# Designing a small binder against a flavodoxin-like protein

The target is a flavodoxin-like domain-containing protein from Candidatus Diapherotrites archaeon: MKKVLIAYYSFGETKSVADRINKILEKEMSSQIFLIEDKKNYSIKDQFKKEKELELKNPVPSMKEIDYLFIGSPIVSFSSAPIVNVFLKNLNQKELSNKKIFLFATGIGLPGNTIKKMRGILSMNGIDVEKDRVFSSIFRFDEKKLKEVDEFIKETIKK

The starting binder is a 65-residue minibinder: MTFRDQTEMIIAYFELTQPGVSSPESIARAYVREEARLSGPDPDILRRLYDGVLAMAREILAERQ

The predicted pose of the binder on its target:
Amino acid sequence: MKKVLIAYYSFGETKSVADRINKILEKEMSSQIFLIEDKKNYSIKDQFKKEKELELKNPVPSMKEIDYLFIGSPIVSFSSAPIVNVFLKNLNQKELSNKKIFLFATGIGLPGNTIKKMRGILSMNGIDVEKDRVFSSIFRFDEKKLKEVDEFIKETIKK
Amino acid sequence: MTFRDQTEMIIAYFELTQPGVSSPESIARAYVREEARLSGPDPDILRRLYDGVLAMAREILAERQ
């Protein structure tokens, strides 16, 4: 049985996407969620000011037993959330060399530099990303938008 | 995260990085310019974002008076 870890920082819509991915994959796989959280619970504004000082509330879990890793971030100030960047920098390259890694981002506008930033951090550590997807809506996510998640999963993991 | 929350962060971003960008109009222009630069131009989406950010920034900044 394949094992999946879904790691994300929550802004509501990122949680909705992560929950949908989990719901789809738990039908066939061992699926788990890891919440990326700042140890001091800084606001997103303060995270940007204090990015070099940020620490994860919970340490990055061991990746040895997983097959798939999904990493999600909201789009904030044209980029990924700083605490997500800290998570990415703390990933153990040796544990991930043979794993499939996927990125997703959520926002109300255009993707900005978000995916490029996340891929760049991983690339500096020799970690390849299999696929990524941005889910953006000026309006609240509805079932039609969430069905894009179903298609993303179908195209990236299945058959 | 609401559109108001997003606009608050856009305002804070320019307060920190470009202090002269402080009026609702200049904030909306700067936001759309940066989005176009980073994500490529999509005139219809950028126009909708401009109008939305402008209206919301006017509300937020007026409340600070």

The flavodoxin-like fold is best known from small proteins that carry electrons with a flavin cofactor. The site lies on loops and helices of the target. The loops supply Phe11, Val76, Ser77, Phe78, the run from Ile108 to Asn113, Ile138 and Phe139; the helices supply Glu13, Ile44, Lys45, Phe48 and Lys49. Much of this surface is nonpolar, with a few charged residues and exposed backbone.

Every structure and every ranking below was computed, not measured at the bench. For the starting design, the modelling gave no placement on the target that could be trusted. Each mutant was built on the best design so far.

## Helix 1 and the Ile108 loop

The first mutant combined glutamine 6 to phenylalanine and leucine 16 to isoleucine, both in the binder's helix 1. With no reliable placement to start from, the old contacts were unknown. The mutant ranked far better and became the best design so far. Phe6 now lay against the target's Ile108 and Gly109, and Ile16 against its Lys49. A large nonpolar ring probably suits the Ile108 loop better than a polar amide, though the two mutations were not separated.

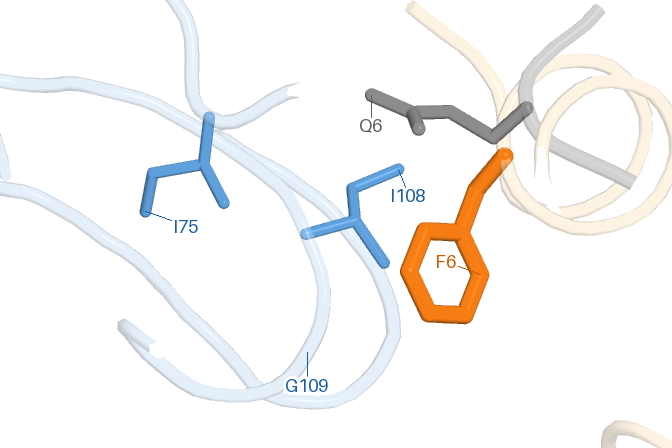
Glutamine 6 to phenylalanine beside the target's Ile75, Ile108 and Gly109, with the old side chain in gray, the new one in orange and the target's residues in blue. Each close-up shows one of several predicted models, with close polar atoms joined by dashes; only those that persist from model to model count as bonds in the text.

## Around the target's Phe78

Next came glutamate 34 to leucine and leucine 38 to lysine, in helix 2. Glu34 had rested on the target's Phe78, while Leu38 had touched Phe78, Gly112 and Asn113. This mutant ranked far worse, its placement was no longer reliable, and it was dropped. Lysine's charge may be a poor match for Phe78, but the loss could belong to either mutation.

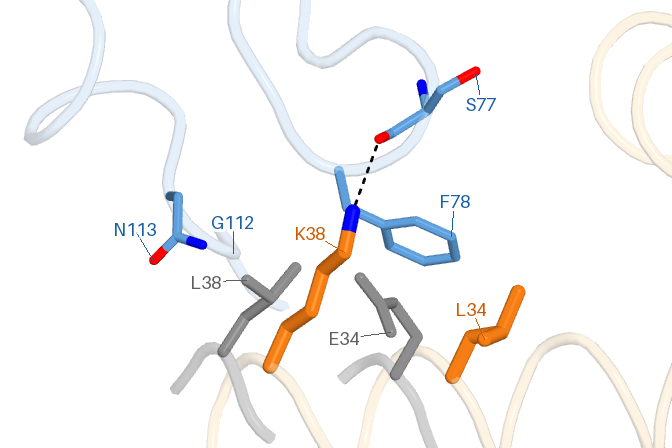
Glutamate 34 to leucine and leucine 38 to lysine near the target's Ser77, Phe78, Gly112 and Asn113.

The following mutant carried methionine 9 to leucine and phenylalanine 14 to tyrosine. Met9 had packed against the target's Phe11, Ile44 and Val76, with its backbone hydrogen-bonded to Ser77; Phe14 had sat on Phe78. The ranking hardly moved, so the best design so far stayed in place. Leu9 kept Ile44 and the backbone bond, while Tyr14 made only slight contact with Phe78. Leucine is also nonpolar, which may be why the change at position 9 was tolerated.

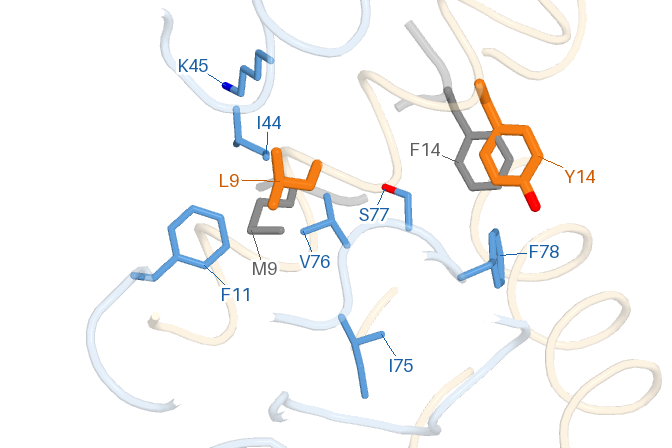
Methionine 9 to leucine and phenylalanine 14 to tyrosine around the target's Phe11, Ile44, Val76, Ser77 and Phe78.

Three mutations then came together: methionine 1 to glutamine, tyrosine 13 to arginine and tyrosine 31 to phenylalanine. Met1 had packed against the target's Phe11 and Ile108, and its backbone had bonded to Glu13. Tyr13 had touched Ser77 and Phe78, and Tyr31 had touched Phe78. The modelled interface deteriorated badly, leaving no dependable contacts, and the mutant was set aside. Polar glutamine and charged arginine had replaced residues in largely nonpolar surroundings, a plausible cause, but the three effects cannot be told apart.

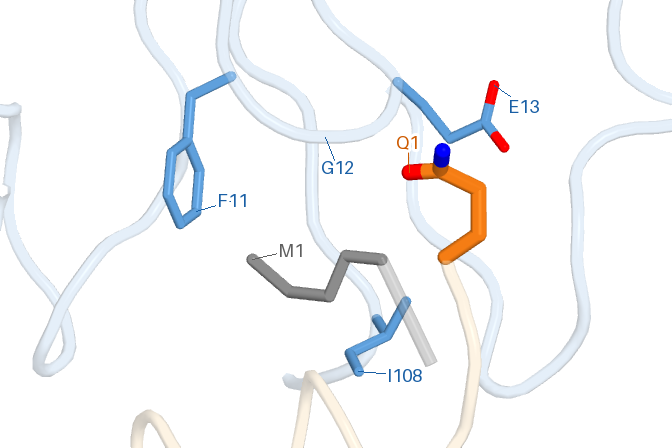
Methionine 1 to glutamine near the target's Phe11, Gly12, Glu13 and Ile108.

## Helix 3 and the Leu110 loop

Here the mutations were glutamine 18 to aspartate, leucine 46 to isoleucine and leucine 49 to phenylalanine. Gln18 had no steady contact with the target, Leu46 only grazed Leu110, and Leu49 packed against Gly109, Leu110 and Ile138. The mutant ranked better and was carried forward. Phe49 kept its predecessor's contacts and added the target's Phe139, while positions 18 and 46 behaved as before. Elsewhere, the binder's Tyr31 gained a side-chain hydrogen bond to the backbone of Leu110, Ser39 reached Pro111 and Arg48 reached Ile138, while Ile45 let go of Leu110. The larger ring at position 49 may have helped, but it did not act alone.

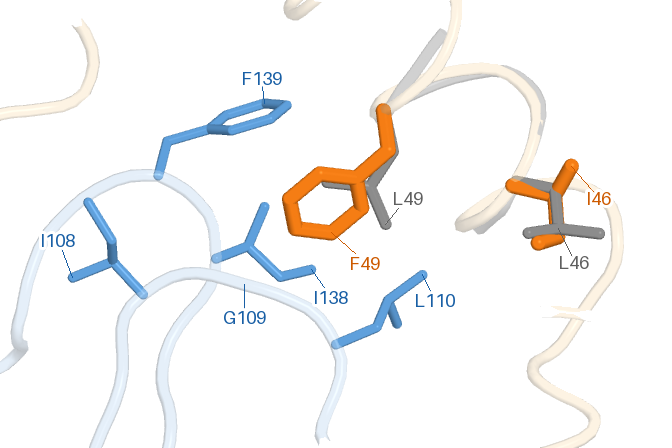
Leucine 49 to phenylalanine and leucine 46 to isoleucine near the target's Ile108, Gly109, Leu110, Ile138 and Phe139.

Another mutant joined phenylalanine 6 to arginine, isoleucine 27 to valine and phenylalanine 49 to alanine. Phe6 had covered the target's Ile108 and Gly109, Phe49 had held Gly109, Leu110, Ile138 and Phe139, and Ile27 had no steady contact. The result ranked far worse, with no trustworthy interface, and was not kept. Charge at position 6 and a much smaller side chain at position 49 both removed nonpolar surface, so either could have contributed.

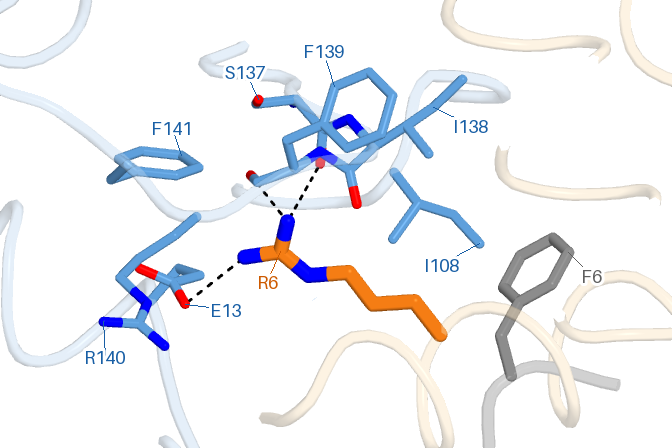
Phenylalanine 6 to arginine near the target's Glu13, Ile108, Ile138 and Phe139.

## The N-terminus and helix 2

Methionine 1 to valine was paired with glutamate 35 to tyrosine. Met1 still packed against the target's Phe11 and Ile108 and used its backbone to bond with Glu13. Glu35 packed against Phe78 and Leu110, and its side chain bonded to the backbone of Gly112. Together the mutations are expected to reduce affinity greatly; the model lost its reliable placement, and the best design so far stood. Valine is shorter than methionine, and tyrosine lacks glutamate's charge, but nothing shows which mattered.

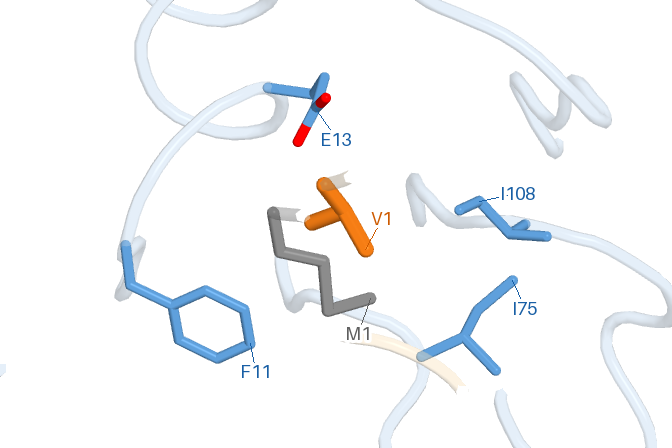
Methionine 1 to valine near the target's Phe11, Glu13, Ile75 and Ile108.

Phenylalanine 6 to glutamate and tyrosine 31 to isoleucine followed. Phe6 had its place on Ile108 and Gly109; Tyr31 packed against Phe78 and Leu110, with its side chain bonded to the backbone of Leu110. This mutant, too, ranked far worse, without a dependable interface, and was discarded. Glutamate put a charge where a nonpolar ring had been, and isoleucine's side chain cannot hydrogen-bond; both are possible reasons.

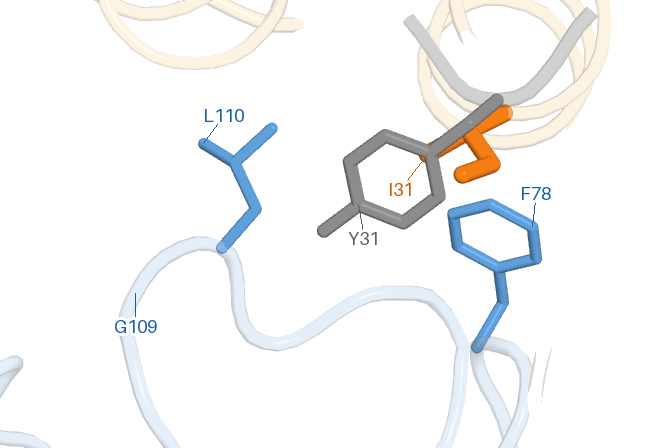
Tyrosine 31 to isoleucine near the target's Phe78, Gly109 and Leu110.

Neighboring positions changed in the next mutant: glutamate 34 to glycine and glutamate 35 to isoleucine. Glu34 had packed against the target's Phe78, and Glu35 had combined packing on Phe78 and Leu110 with its bond to Gly112. The ranking fell far, though the placement held, and the mutant was rejected. Gly34 had only a faint contact with Phe78. Ile35 kept its packing but lost the bond to Gly112, as its side chain must. The binder's Tyr31 also lost its bond to Leu110, Phe49 lost its packing there, and Ser39 moved from Pro111 to Leu110; Met9 gained Val76. The lost hydrogen bonds probably weighed more than the packing that remained.

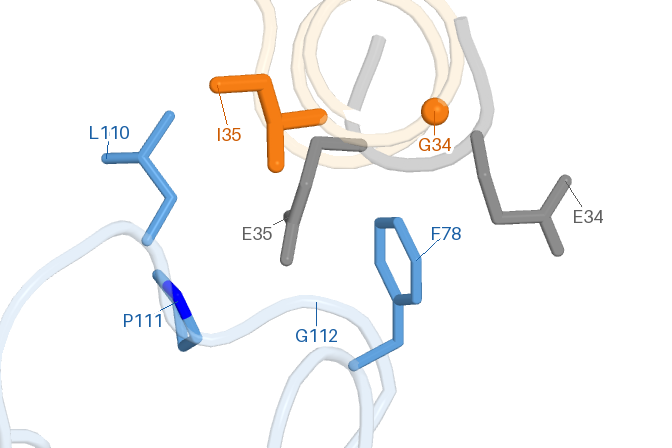
Glutamate 35 to isoleucine and glutamate 34 to glycine near the target's Phe78, Leu110, Pro111 and Gly112.

Glycine 20 to glutamate was then combined with leucine 38 to glycine. Gly20 touched nothing steadily, whereas Leu38 packed against the target's Phe78, Gly112 and Asn113. The modelled interface deteriorated greatly, and the best design so far was unchanged. Glu20 also found no steady contact, Gly38 kept only a light touch on Asn113, and Ser39 lost Pro111. Having no side chain, glycine could not replace leucine's packing, the likelier source of the loss.

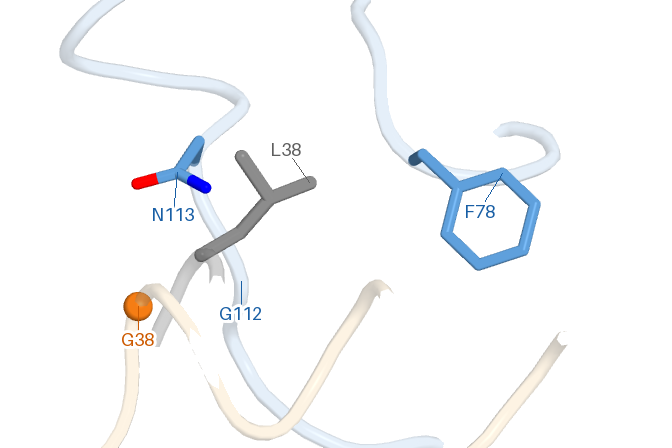
Leucine 38 to glycine near the target's Phe78, Gly112 and Asn113.

A triple mutant took phenylalanine 3 to alanine, tyrosine 13 to asparagine and glutamate 35 to glutamine. Phe3 had packed against the target's Phe139, Tyr13 against Ser77 and Phe78, and Glu35 had its packing and its Gly112 bond. It ranked far worse, no contact could be trusted, and it went no further. Two aromatic rings had disappeared and a charge had been neutralized, so the cause remains shared.

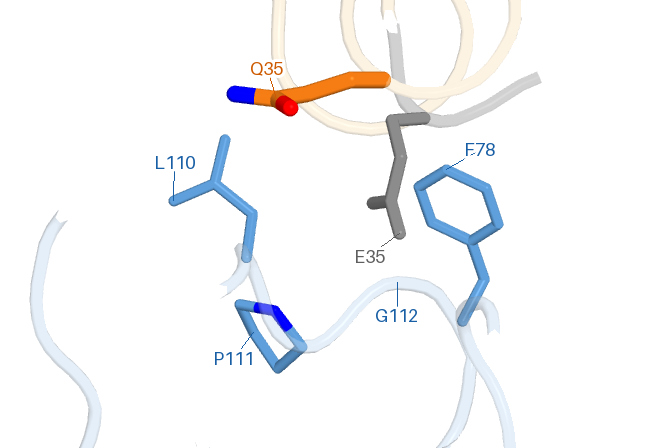
Glutamate 35 to glutamine near the target's Phe78, Leu110, Pro111 and Gly112.

Glutamate 15 to aspartate and glutamate 34 to proline came next. Glu15 lightly touched the target's Lys45, and Glu34 packed against Phe78. Affinity is expected to drop sharply: the ranking was far worse, the placement unreliable, and the mutant abandoned. Proline tends to disrupt helices, which may explain much of this, although aspartate's shorter side chain changed too.

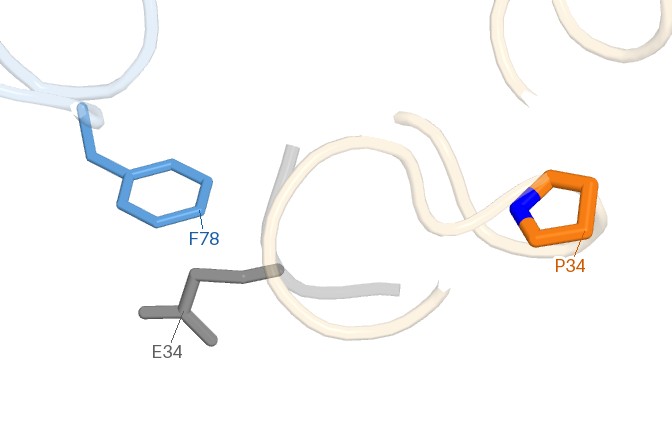
Glutamate 34 to proline near the target's Phe78, with the mutant laid onto the earlier design's modelled position.

## Met1, helix 3 and the Phe11 side

Methionine 1 to phenylalanine was joined by isoleucine 45 to valine. Met1 had its Phe11 and Ile108 packing and backbone bond to Glu13; Ile45 packed against Ile138. The mutant ranked worse and was not adopted. Phe1 kept both packing contacts but lost the backbone bond, while Val45 lost Ile138 and just grazed Leu110. Valine's smaller side chain may account for part of the decline.

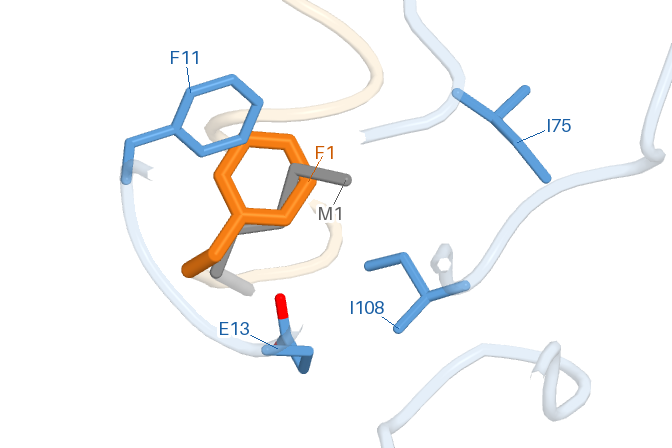
Methionine 1 to phenylalanine near the target's Phe11, Glu13, Ile75 and Ile108.

Phenylalanine 49 to leucine restored the starting residue there, alongside glutamate 59 to arginine. Phe49 had packed against the target's Gly109, Leu110, Ile138 and Phe139; Glu59 had no steady contact. The modelled interface improved, giving a new best design so far. Leu49 kept all but Gly109, and Arg59 touched nothing steadily. These contacts do not explain the gain.

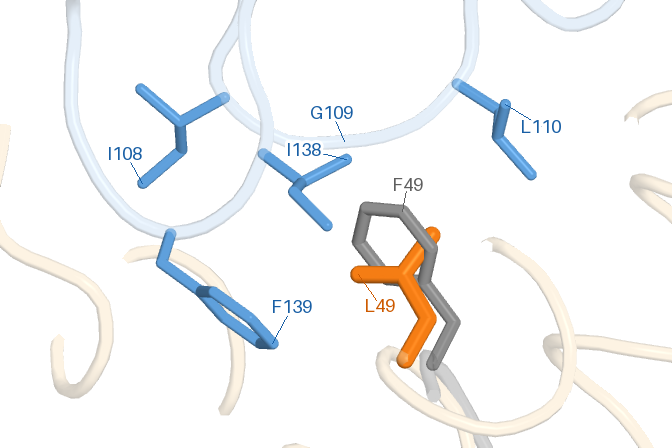
Phenylalanine 49 to leucine near the target's Ile108, Gly109, Leu110, Ile138 and Phe139.

Phenylalanine 14 to tyrosine returned, now with isoleucine 46 to leucine. Phe14 packed against the target's Phe78, and Ile46 grazed Leu110. This time the ranking was far worse, and the mutant was left behind. Both new residues kept those contacts, but the binder's Arg48 lost Ile138 and Leu49 lost Phe139. Those losses fit a weaker interface, yet hardly explain so large a fall.

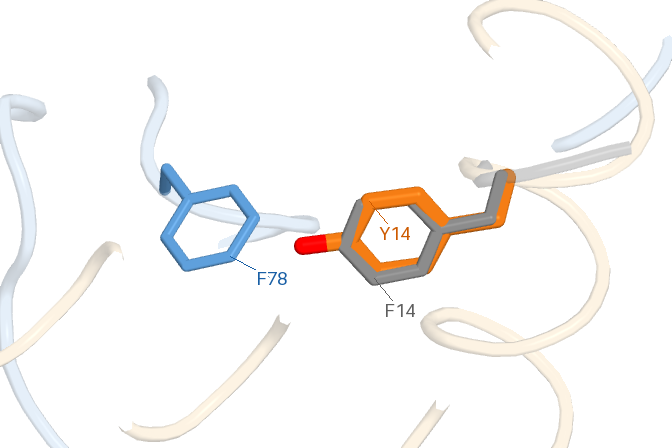
Phenylalanine 14 to tyrosine near the target's Phe78.

Methionine 9 to serine was tested with proline 41 to methionine. Met9 packed against the target's Phe11, Ile44 and Val76 and made its backbone bond to Ser77; Pro41 packed against Leu110. The mutant ranked worse and was not carried forward. Ser9 kept only the backbone bond, Met41 had no steady contact, and Ile45 lost Ile138. Serine is small and polar, a likely handicap among those nonpolar neighbors.

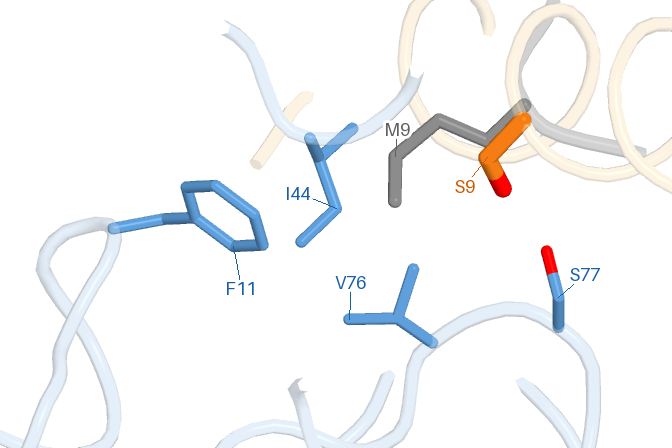
Methionine 9 to serine near the target's Phe11, Ile44, Val76 and Ser77.

## The finished interface

The best design overall was the mutant with Leu49 and Arg59. It differs from the start by Phe6, Ile16, Asp18, Ile46 and Arg59, ranks far better, and has a confidently modelled interface: MTFRDFTEMIIAYFEITDPGVSSPESIARAYVREEARLSGPDPDIIRRLYDGVLAMARRILAERQ

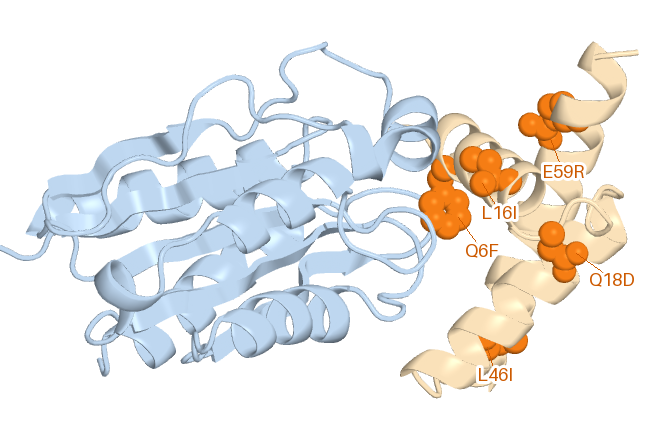
The whole final complex, with the target in pale blue, the binder in pale orange and the side chains that differ from the start as orange spheres.

## What this target wants from a binder

Mutations always came in groups, so these lessons are what the predictions favor, not proven rules. Along helix 1, they favor a nonpolar ring at position 6 against the target's Ile108 and Gly109; arginine and glutamate there both appeared in failing mutants. Met1 outranked every mutant with glutamine, valine or phenylalanine in its place. Position 9 accepts methionine or leucine better than serine beside Phe11, Ile44 and Val76.

Around the target's Phe78, the predictions favor keeping Tyr13, Phe14, Tyr31 and Leu38. Tyrosine at 14 is uncertain, having been neutral once and part of a large loss once. Glu34 and Glu35 also look worth keeping, since every mutant that replaced either fell far. Glu35 and Tyr31 pair packing with side-chain bonds to the target's backbone, so a purely nonpolar replacement gives something up.

On helix 3, leucine or phenylalanine at 49 can cover Leu110, Ile138 and Phe139, while alanine appeared only in a failing mutant. Isoleucine at 45 seems preferable to valine. The main things to avoid are charge facing the Ile108 loop or Phe78, glycine or proline within helix 2, and small side chains where the binder needs nonpolar bulk.